Tuning a minibinder against a Strongyloidea transthyretin-like protein

The target, a transthyretin-like family protein from Strongyloidea, or possibly one domain of it: MYQMRLLIIFALAICSSSIRQQSVAVSGRLMCGDRPAAGVKVKLWDEDDGPDPDDVLDEAYTDEGGAFFLKGSERELTNIDPVVKVYHDCDDGILPGQRKVKFYIPDTYISSGSTPKRVFNLGMINLEIIFAKEERVFF

The starting design, an 85-residue minibinder: DEEEIDDIVSFVVQILSNRPPGHRPRHPSPPIQINYGDDVTLEVYLDADGHPYVVVLRRDGRRDVYEPATPEEVAELLREIMRAA

In silico complex, binder last:
Amino acid sequence: MYQMRLLIIFALAICSSSIRQQSVAVSGRLMCGDRPAAGVKVKLWDEDDGPDPDDVLDEAYTDEGGAFFLKGSERELTNIDPVVKVYHDCDDGILPGQRKVKFYIPDTYISSGSTPKRVFNLGMINLEIIFAKEERVFF
Amino acid sequence: DEEEIDDIVSFVVQILSNRPPGHRPRHPSPPIQINYGDDVTLEVYLDADGHPYVVVLRRDGRRDVYEPATPEEVAELLREIMRAA
Repeated sequence: MYQMRLLIIFALAICSSSIRQQSVAVSGRLMCGDRPAAGVKVKLWDEDDGPDPDDVLDEAYTDEGGAFFLKGSERELTNIDPVVKVYHDCDDGILPGQRKVKFYIPDTYISSGSTPKRVFNLGMINLEIIFAKEERVFF
Repeated sequence: DEEEIDDIVSFVVQILSNRPPGHRPRHPSPPIQINYGDDVTLEVYLDADGHPYVVVLRRDGRRDVYEPATPEEVAELLREIMRAA
């Protein structure tokens, strides 16, 4: 009786310790034409396939030069799917809502543990580009 | 390294392939600019027809212009440039 309960508790502890801590870090610079896209909301998401909810890992506003840095970690059974989401009004005139674009991060930049070992630099991206899969979101 | 090159190229292709046909920004600045190592800056522009062209800026001030036309041709070009750097 007690030996079977101890084995079950030990097996549950082993399963729990196998859940992976995963981390990612990203940086970049956003432009609106030839000017920095300052004050733009950027979010680092774990975009899950399946029943688990998507999670926000980090968020920030771009600085005066349009630059951002995001990093986050999560303990999850499956590999995380890191995505940078950008919410902006570049080249949007007076239209209500914001343009939302997503940039998927290479999975080779996912590190084991809570501290990212590498930073994926998205480079400099001009938000005047219309992306086929971009959305309009309303707050 | 080769893994980093693959990651950068895939990211550029992701951006270029997710545009409506014929779209280009109104300003002449590059839609995508990426630094590779300390020596090379890659600028991807769109021409009047929305086709990509690449300007390679090197640390010594050289500028080379290439007109690969498609995202797949951009990918091949960028791999060759980064492997040579």

The binder's first helix lies across a hydrophobic patch formed by target Phe103, Phe120, Leu122 and Ile125. A loop then passes target residues 128 to 133, and a strand pairs with target Met124 and Asn126. All structures here are models, and every verdict on binding is predicted from them, not measured. Each mutant is built on, and compared with, the best design so far, called the current lead.

What does p.Ile32Leu do in the binder's strand? It is predicted to impair binding. Ile32 only grazes target Met124, and leucine brushes Leu122, Met124 and Ile125 without settling against them. Binder Pro30 gains contact with Met124, but binder Ile15 loses Ile125. Isoleucine's branched shape may suit the strand better.

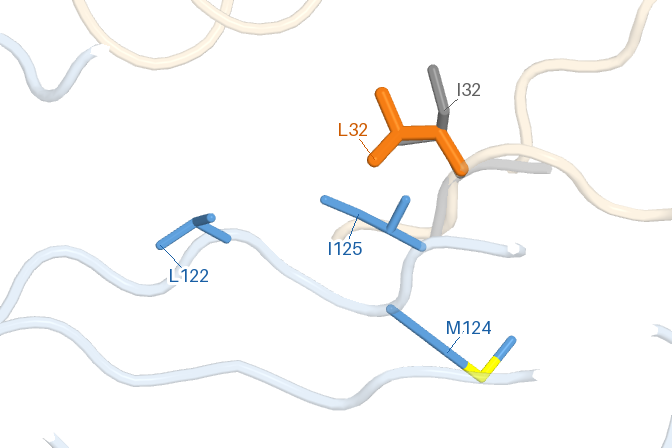
The p.Ile32Leu mutation beside target Leu122, Met124 and Ile125, with the old side chain gray, the new one orange and target residues blue. Here and below, any dashes link polar atoms that lie close in one sampled model; some don't hold up in repeat predictions, and the text doesn't count them.

How does p.Gln14Phe fare in the helix? It is a much poorer predicted binder. Gln14 rests against target Tyr104 and hydrogen-bonds to its backbone, which a phenyl ring cannot do. The mutant has no reliable modeled placement, so blaming that bond is an inference.

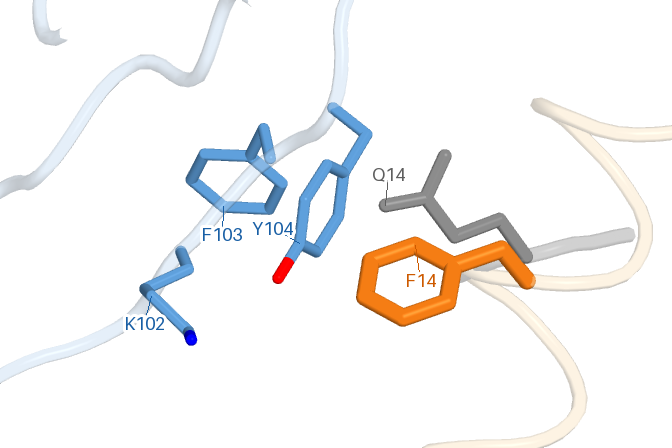
The p.Gln14Phe mutation near target Lys102, Phe103 and Tyr104.

What about p.Ser29Asn + p.Pro30Asp + p.Gln33Tyr? Predicted binding falls sharply. In the current lead, Ser29 bonds to the backbone of target Gly33, Pro30 skims target Asn126, and Gln33 pairs with target Met124. The mutant cannot be placed with confidence, and no single mutation can be blamed.

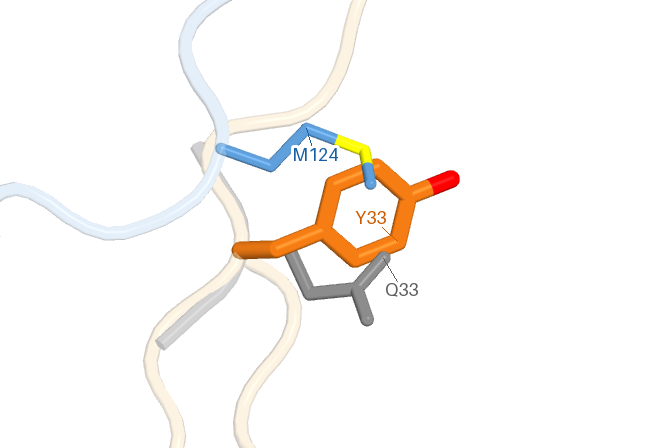
The p.Gln33Tyr mutation by target Met124, with the mutant laid onto the earlier design's pose.

Near the start of the helix, what does p.Glu3Phe do? It is predicted to impair binding greatly. Glu3 touches target Thr108 and forms a salt bridge with Arg118. The mutant's position is uncertain, but an uncharged ring cannot replace that ion pair.

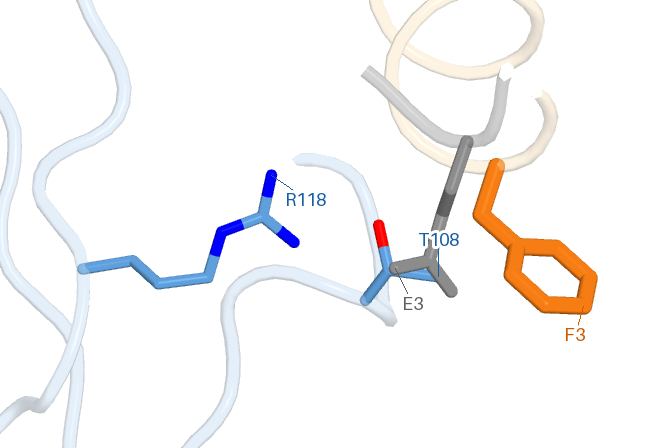
The p.Glu3Phe mutation near target Thr108 and Arg118.

How does the hydrophobic patch take p.Phe11Trp? The mutant is a far poorer predicted binder, with no dependable docking. Phe11 nestles among target Phe103, Phe120, Leu122 and Ile125, and tryptophan's larger ring system may not fit there.

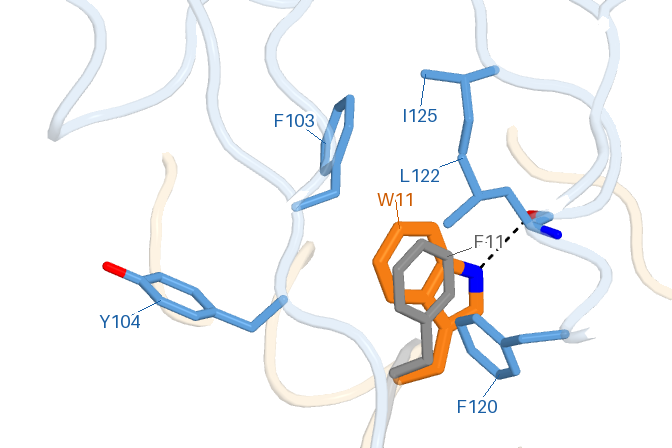
The p.Phe11Trp mutation among target Phe103, Phe120, Leu122 and Ile125.

And p.Phe11Met? This too is predicted to impair binding severely, and its placement is unresolved. Methionine is hydrophobic but slim and flexible, so the patch probably wants phenylalanine's shape as well as its greasiness.

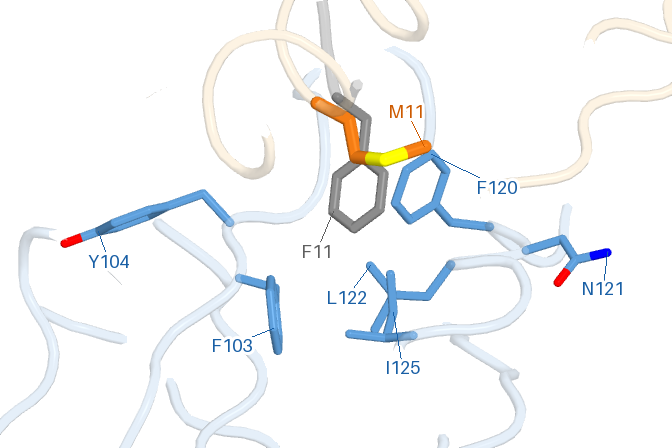
The p.Phe11Met mutation among target Phe103, Phe120, Leu122 and Ile125.

Back in the strand, what comes of p.Gln33Leu? Predicted binding is much weaker. Gln33 lies against target Met124, and their backbones share a hydrogen bond. Leucine could in principle do both, so these contacts do not explain why the mutant finds no convincing position.

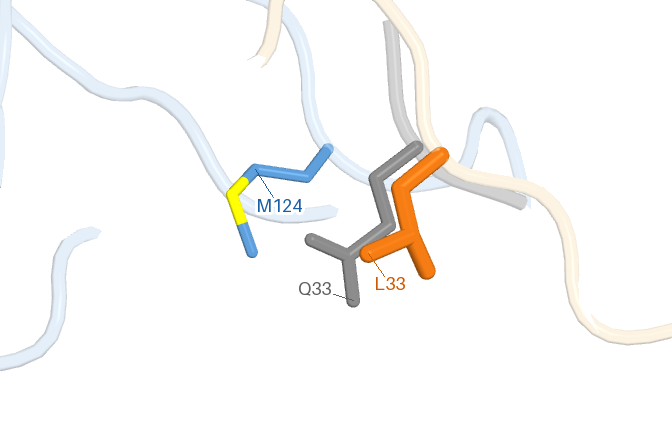
The p.Gln33Leu mutation beside target Met124.

What happens with p.Glu3Met + p.Ile15Leu + p.His27Asn? The result is a far poorer predicted binder whose docking is uncertain. It gives up Glu3's charge, reshapes Ile15 against target Phe103, Ile125 and Phe131, and replaces His27, which touches target Gly33 and bonds to Glu128. Their effects cannot be separated.

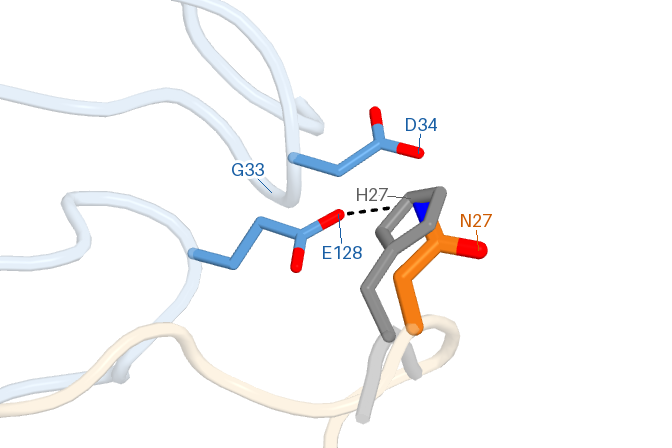
The p.His27Asn mutation near target Gly33, Asp34 and Glu128.

How does p.Glu3Pro compare with the current lead? It is predicted to impair binding heavily. Proline makes no lasting target contact, so the Thr108 contact and Arg118 salt bridge disappear. Farther away, binder Ile15 loses target Ile125, and binder His23 loses its bond to target Glu128. The salt bridge may help hold the whole helix in place.

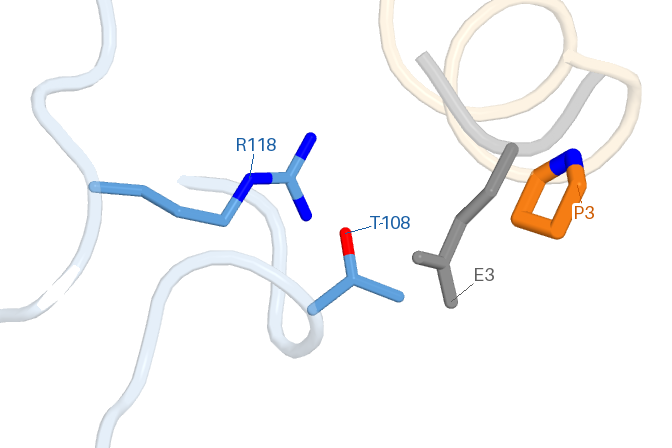
The p.Glu3Pro mutation near target Thr108 and Arg118.

What of p.Glu3Asp + p.Arg19Phe + p.Pro30Asn? This is a much poorer predicted binder, without a trustworthy pose. Aspartate keeps Glu3's charge on a shorter arm, phenylalanine replaces an arginine resting on target Ile129, and asparagine frees the backbone near target Asn126. Any of these could contribute.

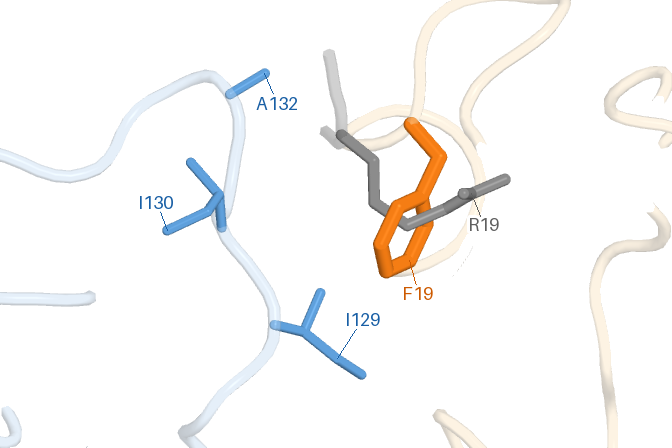
The p.Arg19Phe mutation near target Ile129, Ile130 and Ala132.

How does p.Ile15Val + p.Ser29Asn + p.Pro31Leu turn out? It is predicted to improve binding greatly and becomes the current lead. Val15 keeps only target Phe103 of isoleucine's partners. Asn29 trades serine's bond to target Gly33 for packing there and a bond to Glu128. Leu31, like proline, pairs with target Asn126 and touches Ile129.

Elsewhere, binder Asn18 gains contact with target Phe131 and bonds to the backbones of Ala132 and Lys133, while binder His23 and His27 release their bonds to Glu128, and His27 leaves Gly33. The loop seems to resettle, though this mutant alone cannot say which mutation matters.

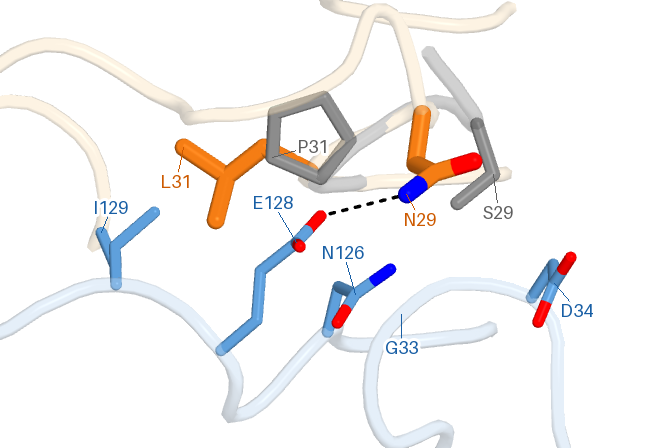
The p.Pro31Leu and p.Ser29Asn mutations near target Gly33, Asp34, Asn126, Glu128 and Ile129.

What does the reversion p.Asn29Ser do? It gives a poorer predicted binder. Serine merely brushes target Gly33, Asp34 and Asn126, the bond to Glu128 goes, and binder Asn18 loses a bond to target Ala132. Asparagine therefore contributes in this background, probably through its longer reach, and it stays.

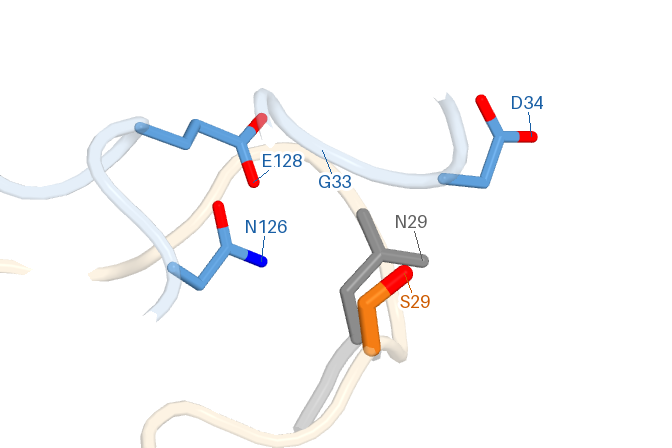
The p.Asn29Ser mutation near target Gly33, Asp34, Asn126 and Glu128.

How about p.Leu31Asn? It is predicted to impair binding substantially. Asparagine still pairs with target Asn126 and touches Ile129, but binder Asn18 loses bonds to target Ala132 and Lys133, and binder Pro20 leaves target Phe131. A polar amide is plausibly a poor neighbor for Ile129, with effects that travel along the loop.

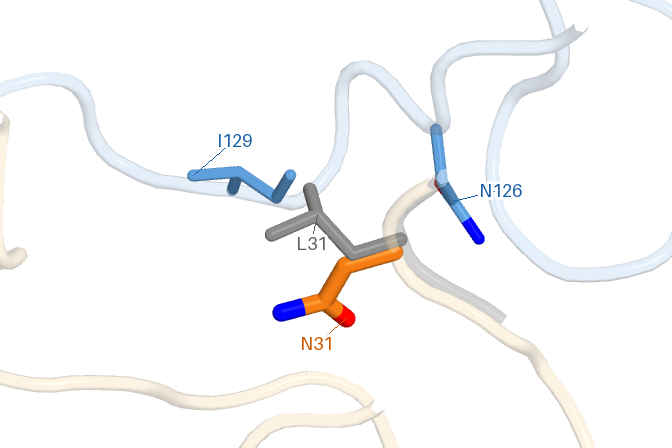
The p.Leu31Asn mutation beside target Asn126 and Ile129.

Within the loop, what does p.Pro28Gly do? It is predicted to improve binding and is carried forward. Neither residue holds a steady target contact. However, binder Pro25 and Arg26 now lean on target Glu128, and Arg26 adds a backbone hydrogen bond to it. Glycine's flexibility may let these neighbors approach.

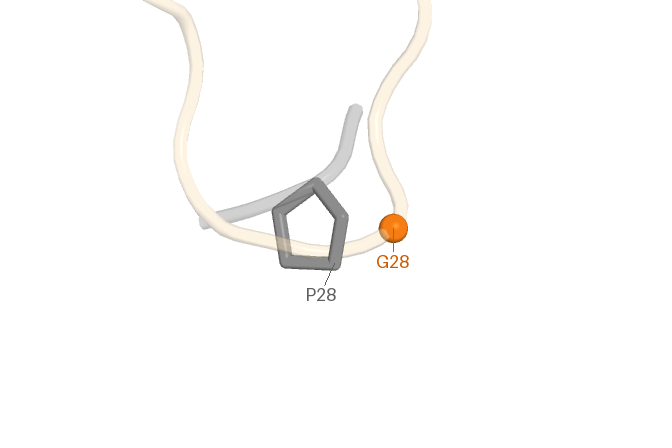
The p.Pro28Gly mutation, with no target residue close enough to be drawn.

And p.Pro20Val? The mutant is a better predicted binder and takes over as the current lead. Pro20 touches target Ile130, Phe131 and Ala132. Valine gives up Phe131 but adds a backbone hydrogen bond with Ile130, plausibly using the amide hydrogen that proline lacks. Binder Pro25 shifts from target Glu128 to Asn126, Arg19 leaves target Ile129, and Asn29 loses its Glu128 bond, so that bond appears dispensable.

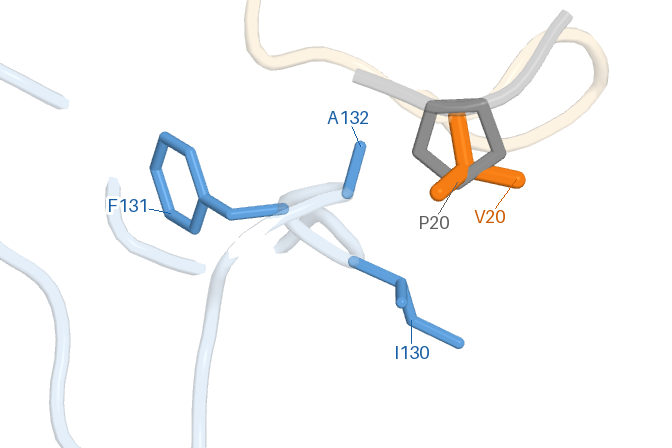
The p.Pro20Val mutation beside target Ile130, Phe131 and Ala132.

Returning to the helix, what does p.Phe11Leu bring? It is a far poorer predicted binder. Leucine reaches target Phe120 and Leu122 but misses Phe103 and Ile125. Binder Ile32 picks up Ile125, while binder Pro25 loses target Asn126. Together with tryptophan and methionine, this suggests that a phenyl ring spans the patch especially well.

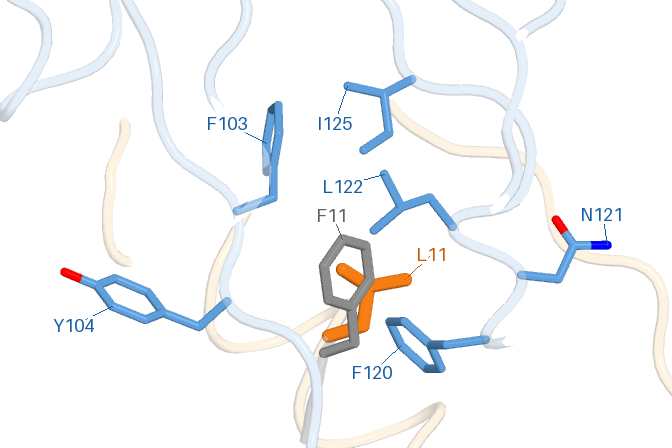
The p.Phe11Leu mutation among target Phe103, Phe120, Leu122 and Ile125.

One helical turn earlier, how does p.Asp7Tyr fare? It is predicted to impair binding markedly. Like aspartate, tyrosine touches target Pro106 and Tyr109 and bonds to Thr108, and it also leans on that threonine. Yet binder Glu3, Gln14 and Asn18 lose packing with target Thr108, Tyr104 and Phe131, respectively. The bulky ring may nudge the helix out of place.

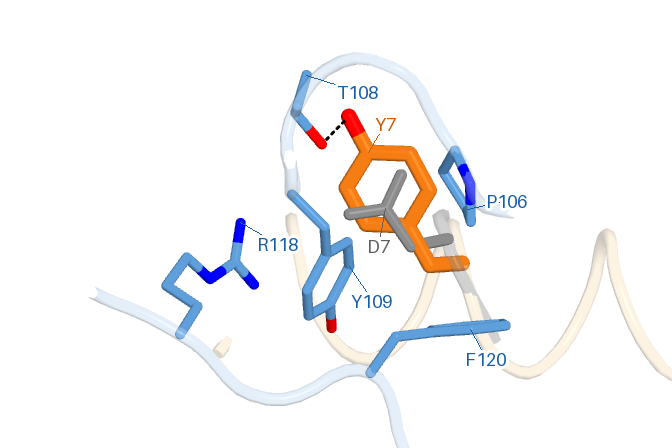
The p.Asp7Tyr mutation near target Pro106, Thr108 and Tyr109.

The best design overall carries p.Ile15Val + p.Pro20Val + p.Pro28Gly + p.Ser29Asn + p.Pro31Leu. It is a far better predicted binder than the start, with a confidently modeled interface.

Its sequence: DEEEIDDIVSFVVQVLSNRVPGHRPRHGNPLIQINYGDDVTLEVYLDADGHPYVVVLRRDGRRDVYEPATPEEVAELLREIMRAA

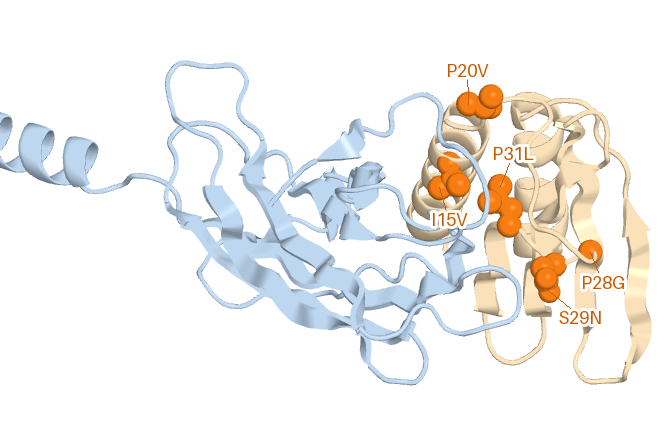
The final complex, with the target pale blue, the binder pale orange and side chains that differ from the start as orange spheres.

What does this target want? Along the binder's helix, the predictions favor Glu3 opposite target Arg118, compact Asp7 by Thr108, Phe11 across the hydrophobic patch, and Gln14 bonding to Tyr104's backbone. Val15 touches target Phe103, though its own effect is never isolated. In the loop, they favor backbone hydrogen bonds to the target, with Asn18 engaging Ala132 and Lys133, Val20 pairing with Ile130, and flexible Gly28 apparently helping Arg26 reach Glu128. They also prefer Asn29 near target Gly33, followed by a strand with hydrophobic Leu31 against target Ile129, isoleucine at 32, and Gln33 paired with target Met124.

The predictions argue against aromatic rings at binder positions 3, 7 and 14, removing the charge at 3, swapping Phe11 for tryptophan, methionine or leucine, a polar side chain at 31, and leucine at 32 or 33.